Client: The target is the enamine deaminase RidA from Actinomycetes.

Target sequence: MYRCIESSTASRCSRFFLAGACPLEDDGTIAAVGDYASQAARCIETMKGALEAAGAGIEDVISTRVLVASSNRSDLVAAWEVVHGAFGDHDVPSTLFGVTVLGYDDQLVEIEAVAAVID

Starting minibinder: WTVELAAPREDGLRMLARLRRRAESVEFEETDDEMTIRYQWRDGRAPNGRPARRPDAKFVTITIRKRPPQ

Consultant: Every structure and outcome here is a computed prediction, not an experimental measurement.

Client: Is binding impaired by changing the binder's Tyr39 to Leu?

Consultant: Yes, severely, in the predictions. Tyr39, on the third strand, hydrogen-bonds to the backbone of target Ala53. Leucine has no hydroxyl and only grazes that residue. Binder Trp41 gains contact with Ala53 while Val3 loses it.

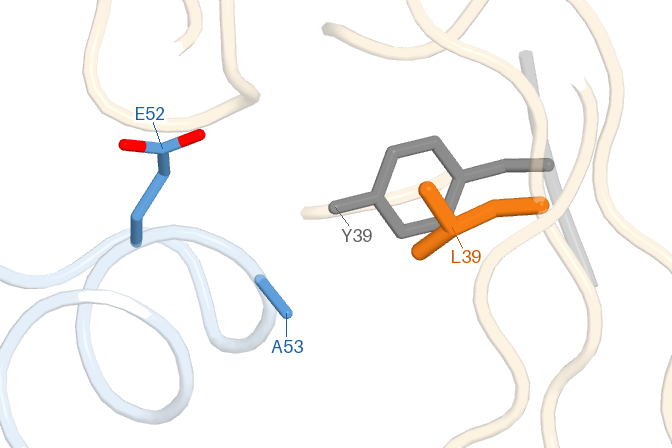
Tyr39 to Leu near target Glu52 and Ala53, with the old side chain gray, the new one orange and target residues blue. Only one of the repeated predictions is pictured each time, with dashes for its possible hydrogen bonds; a bond that most other predictions lack is treated as absent in the text.

Client: Is Arg53 to Lys an upgrade over the baseline, the best design so far?

Consultant: No, it's a predicted downgrade. This loop arginine forms a salt bridge with target Glu45. Lysine keeps the packing against target Lys48 and Glu52 and adds Gly49, but loses the bridge, perhaps because its reach is shorter.

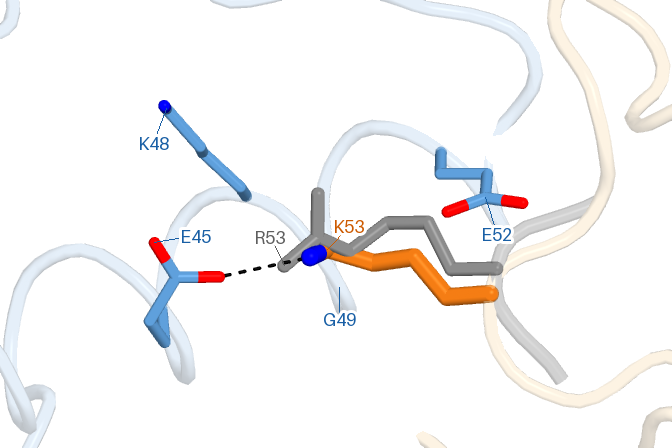
Arg53 to Lys, with target Glu45, Lys48, Gly49 and Glu52.

Client: Leu5 to Pro: good idea or bad idea for binding?

Consultant: Bad idea; modelled binding drops sharply. Leu5, on the first strand, rests against target Phe16 and Leu18, and the variant has no reliable docked position. Proline probably both sacrifices that hydrophobic contact and distorts a strand that pairs with the target's.

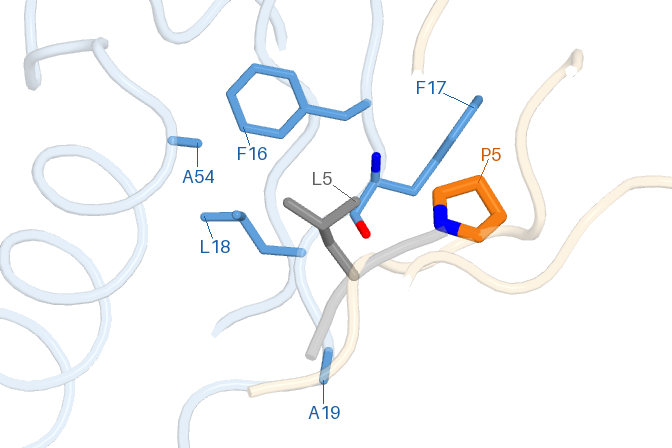
Leu5 to Pro, overlaid on the earlier design's pose, with target Phe16, Phe17 and Leu18.

Client: Is the Arg50 to Pro variant a stronger or weaker binder than the baseline?

Consultant: Much weaker, as computed. Arg50 reaches from a loop to form a salt bridge with target Glu59. With proline, no arrangement of the complex is convincing. Either the missing charge or the constrained backbone could be responsible.

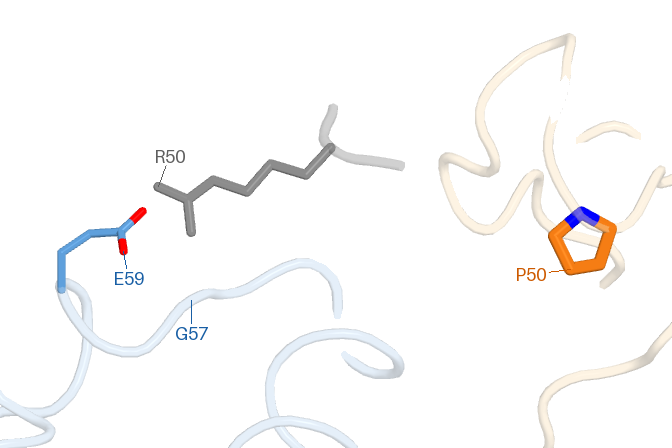
Arg50 to Pro, overlaid on the earlier design's pose, with target Gly57 and Glu59.

Client: Weaker or stronger: the binder with Asp11 to Glu?

Consultant: Weaker, the predictions say. Asp11, on the first helix, forms a salt bridge with target Arg15. Glutamate instead hydrogen-bonds to that residue's backbone and to target Ser14. Binder Arg14 and Arg18 each lose a hydrogen bond too, suggesting that the extra length unsettles this polar network.

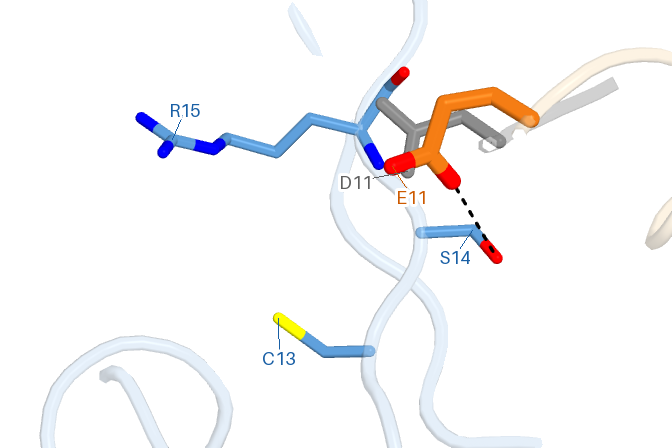
Asp11 to Glu, with target Cys13, Ser14 and Arg15.

Client: Which way does Ala7 to Ile shift affinity?

Consultant: Steeply downward, by prediction. Ala7, on the first strand, sits against target Phe16, while the isoleucine variant finds no dependable placement. A branched side chain may not fit where a methyl group does.

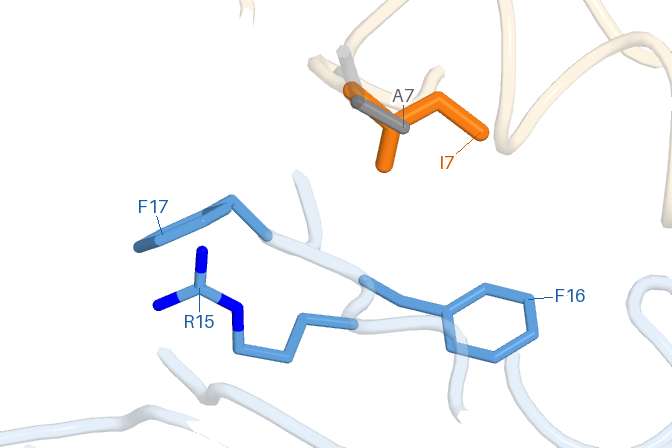
Ala7 to Ile, with target Arg15, Phe16 and Phe17.

Client: Does Arg50 to Gln impair binding?

Consultant: No, predicted binding is preserved, though the baseline keeps arginine. Glutamine gives up the salt bridge with target Glu59 and makes no lasting contact. The bridge therefore looks dispensable, which points to backbone restriction as proline's problem.

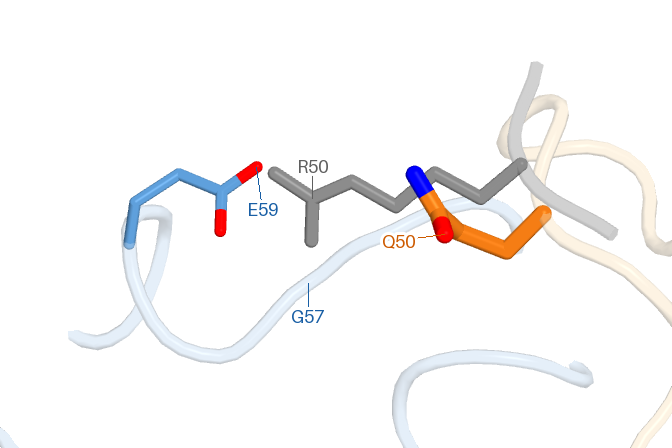
Arg50 to Gln, with target Gly57 and Glu59.

Client: Is Ala6 to Ser an upgrade?

Consultant: Yes, a predicted upgrade, and it becomes the baseline. Both residues pair the first strand with target Phe17 through backbone hydrogen bonding. Serine adds a hydroxyl but no new contact, so the interface doesn't explain the gain.

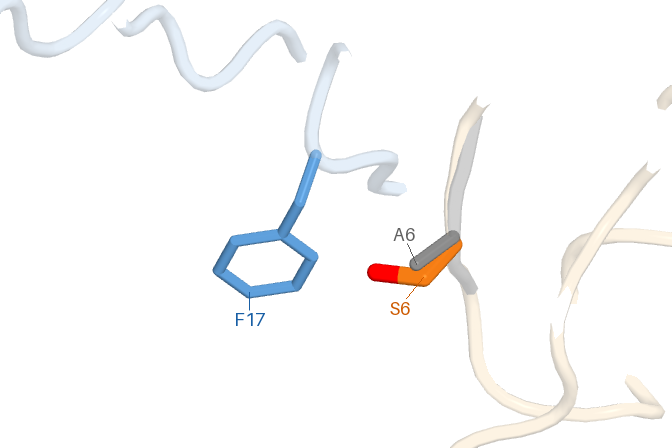
Ala6 to Ser, with target Phe17.

Client: Is Thr2 to Glu a good or bad idea?

Consultant: Bad; computed binding drops. Neither residue holds a contact with the target. Threonine generally suits strands, so the cost might lie within the binder's first strand.

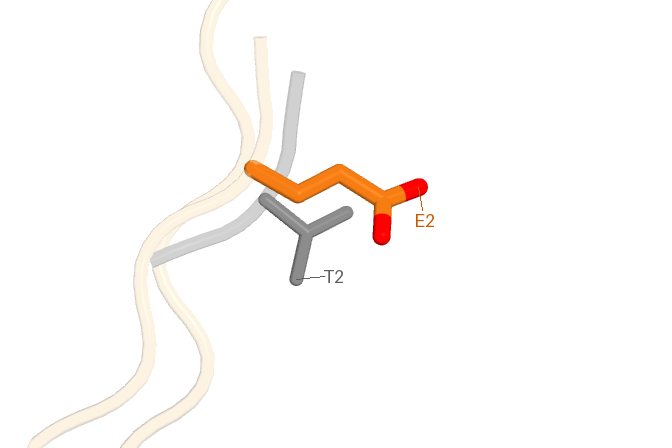
Thr2 to Glu, with no target residue close enough to draw.

Client: Does Trp1 to Glu make a stronger or weaker binder than the baseline?

Consultant: Neither; it's predicted to be about on par and isn't adopted. Trp1 opens the first strand and lies against Gly49 and Ala53 on a target helix. Glutamate only skims them, so the large ring appears to contribute little.

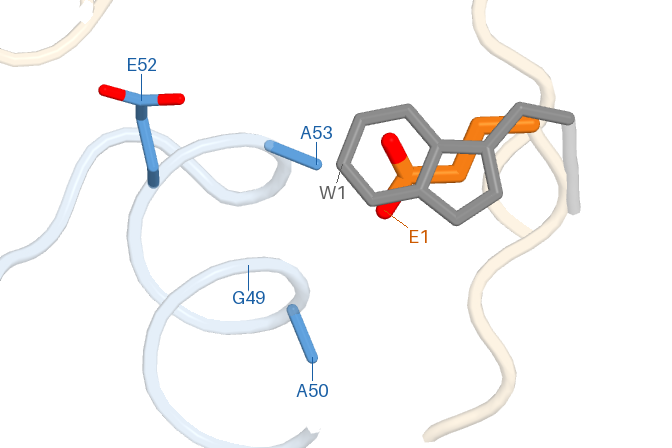
Trp1 to Glu, with target Gly49, Ala50, Glu52 and Ala53.

Client: Weaker or stronger with Ala57 to Val?

Consultant: Stronger in the predictions, so Val57 joins Ser6 in the baseline. This loop position has no persistent target contact before or after. Valine might steady the binder's own structure, but the contacts offer no explanation.

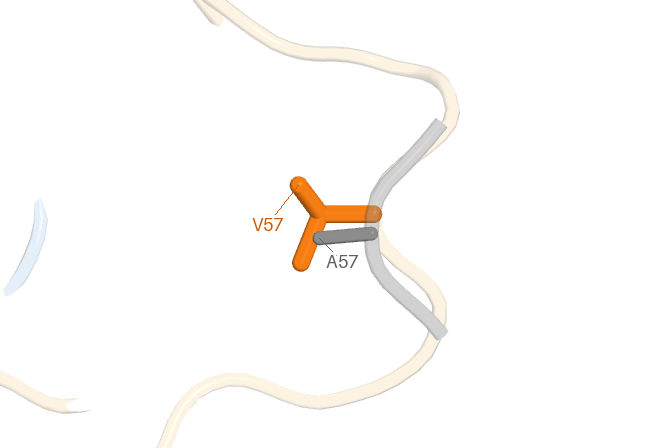
Ala57 to Val, with no target residue close enough to draw.

Client: On this baseline, which way does Trp1 to Glu move affinity?

Consultant: Upward, as modelled, and it's carried forward. Here tryptophan leans only on target Gly49, which glutamate merely brushes, and binder Val60 gains packing against target Ala53. That contact may help, and the result suggests that a substitution's value depends on the surrounding sequence.

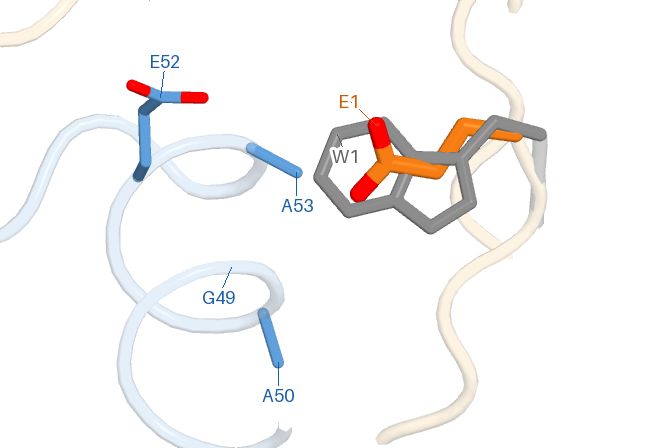
Trp1 to Glu, with target Gly49, Ala50, Glu52 and Ala53.

Client: Is binding impaired by Pro51 to His?

Consultant: Yes, the predicted loss is large. Both loop residues hardly reach target Glu52. However, binder Arg54 loses the salt bridge it makes with target Asp26 in the baseline, and Val60 leaves target Ala53. Proline's rigidity may hold this loop in shape.

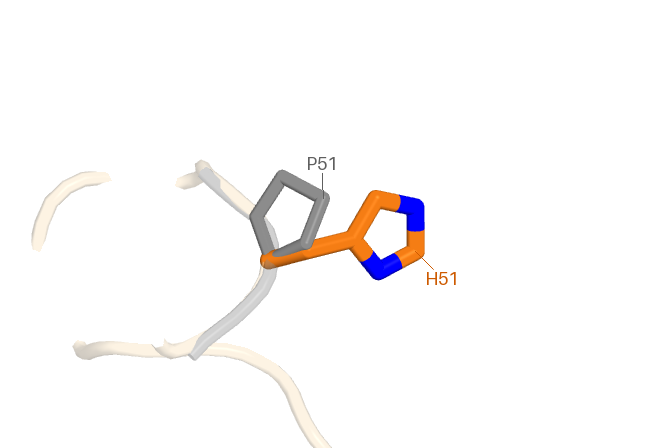
Pro51 to His, with no target residue close enough to draw.

Client: Does Ser6 to Ile upgrade the baseline?

Consultant: No, it's computed as a downgrade. Backbone pairing with target Phe17 survives, but binder Arg18 loses its hydrogen bond to target Ala54, and binder Arg14 nears the like-charged target Arg12. Isoleucine's bulk may nudge the binder's helix.

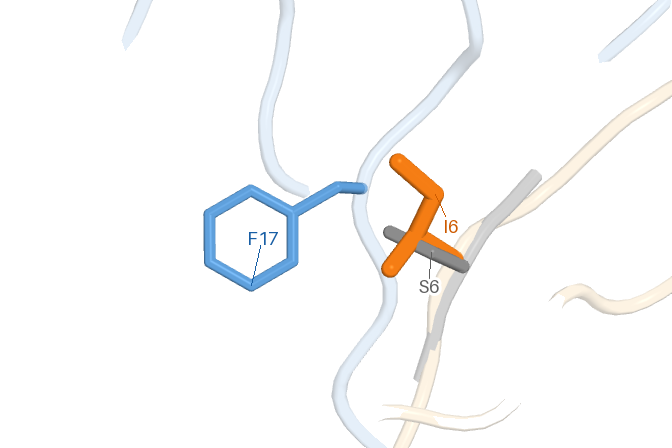
Ser6 to Ile, with target Phe17.

Client: Arg53 to His: good idea or bad?

Consultant: Bad; expected affinity falls a long way. Histidine, short and mostly neutral, trades the salt bridge with target Glu45 for a hydrogen bond to its backbone and stops packing against target Glu52. Binder Arg54 also loses target Asp26. As with lysine, the missing Glu45 bridge is a likely factor.

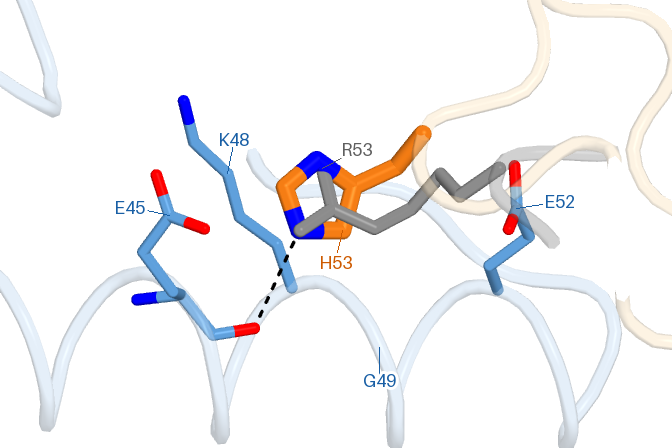
Arg53 to His, with target Glu45, Lys48, Gly49 and Glu52.

Client: Is the Gln70 to Tyr variant stronger or weaker than the baseline?

Consultant: Far weaker, by prediction. The binder's last residue makes only glancing contact with target Arg15 either way. Binder Arg54 and Val60 lose their target partners, but nothing local explains why.

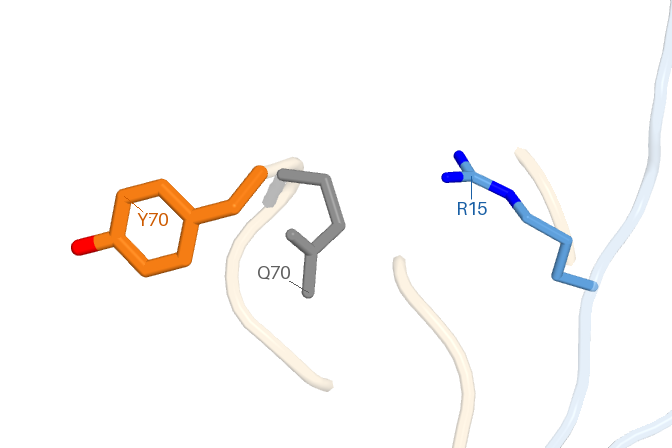
Gln70 to Tyr, with target Arg15.

Client: Weaker or stronger: the binder with Ala52 to Arg?

Consultant: Much weaker, as modelled. Both residues scarcely meet target Glu52, and arginine forms no salt bridge with it. The contacts leave the drop unexplained, though another positive charge may disturb this arginine-rich loop.

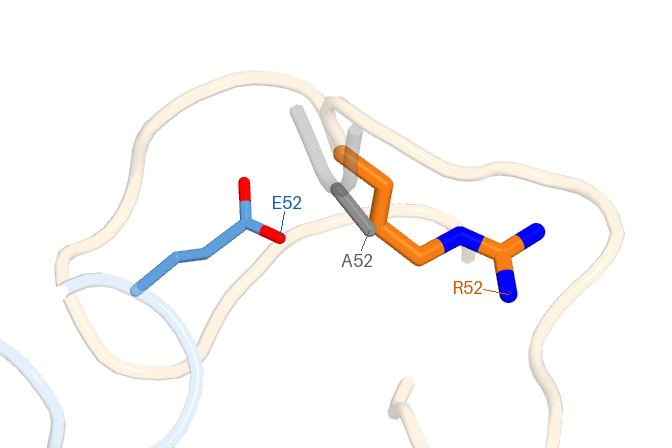
Ala52 to Arg, with target Glu52.

Client: In which direction does Asn48 to Tyr shift affinity?

Consultant: Sharply downward, in the predictions. This loop asparagine nestles against target Gly55 and Ala56 and hydrogen-bonds to the Ala56 backbone. Tyrosine retains only the Gly55 contact. Binder Arg50 and Arg53 gain salt bridges with target Asp60 and Glu52, respectively, but binder Arg14, Met15 and Arg18 all lose contacts. The ring probably forces a poorer fit.

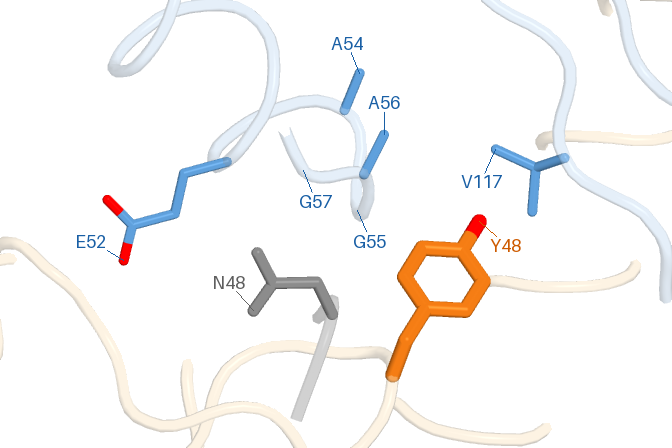
Asn48 to Tyr, with target Ala54, Gly55 and Ala56.

Client: Does Ala7 to Trp impair binding?

Consultant: Yes, heavily, as computed. Alanine's snug contact with target Phe16 gives way to a complex with no trustworthy orientation. Together with isoleucine, this suggests there is little room here.

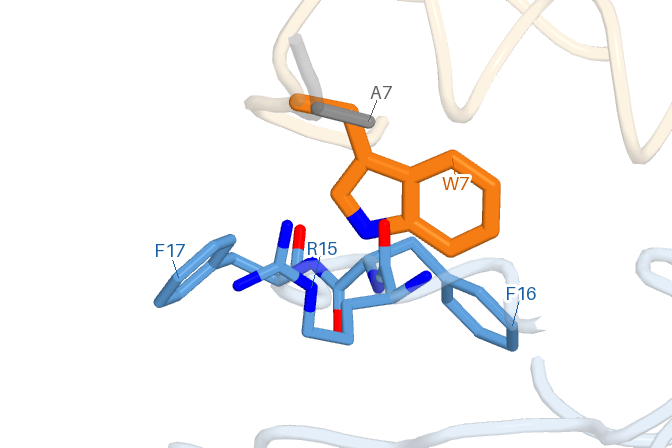
Ala7 to Trp, overlaid on the earlier design's pose, with target Arg15, Phe16 and Phe17.

Client: Which design is best overall?

Consultant: The one carrying Trp1 to Glu, Ala6 to Ser and Ala57 to Val. It is predicted to bind far better than the start, with a confidently modelled interface.

Final sequence: ETVELSAPREDGLRMLARLRRRAESVEFEETDDEMTIRYQWRDGRAPNGRPARRPDVKFVTITIRKRPPQ

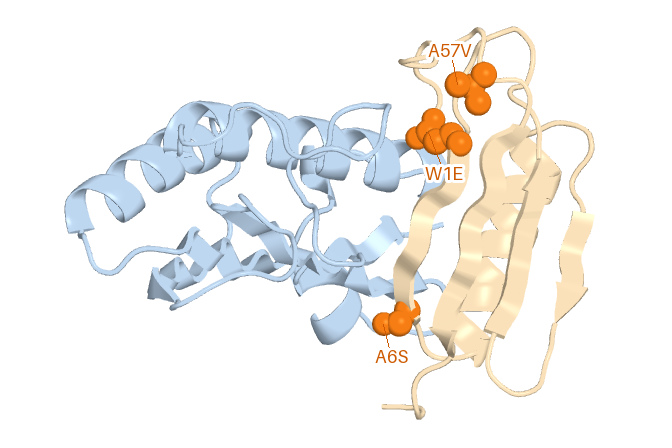
The final complex, with the target pale blue, the binder pale orange and the substituted side chains as orange spheres.

Client: What does this target want from a binder?

Consultant: The predictions favor a strand that pairs through binder Glu4 and Ser6 with the backbone of target Ala19 and Phe17. It does best with hydrophobic Leu5 against target Phe16 and Leu18, small side chains at positions 6 and 7, and threonine at 2. Position 1 needs no aromatic ring.

They also favor precisely sized polar groups: binder Asp11 for target Arg15, binder Arg53 for target Glu45, and binder Tyr39 and Asn48 for the backbone of target Ala53 and Ala56. Binder Met15 packs against target Phe16, and Arg18 and Arg21 pair with target Asp119, though these positions are untested.

The predictions argue against proline at binder positions 5 and 50, bulk at 6, 7 and 48, and assuming that a swap preserving charge is harmless. Residues with little target contact matter too: Val57 is favored, and Pro51, Ala52 and Gln70 each fare far better than the replacement tried.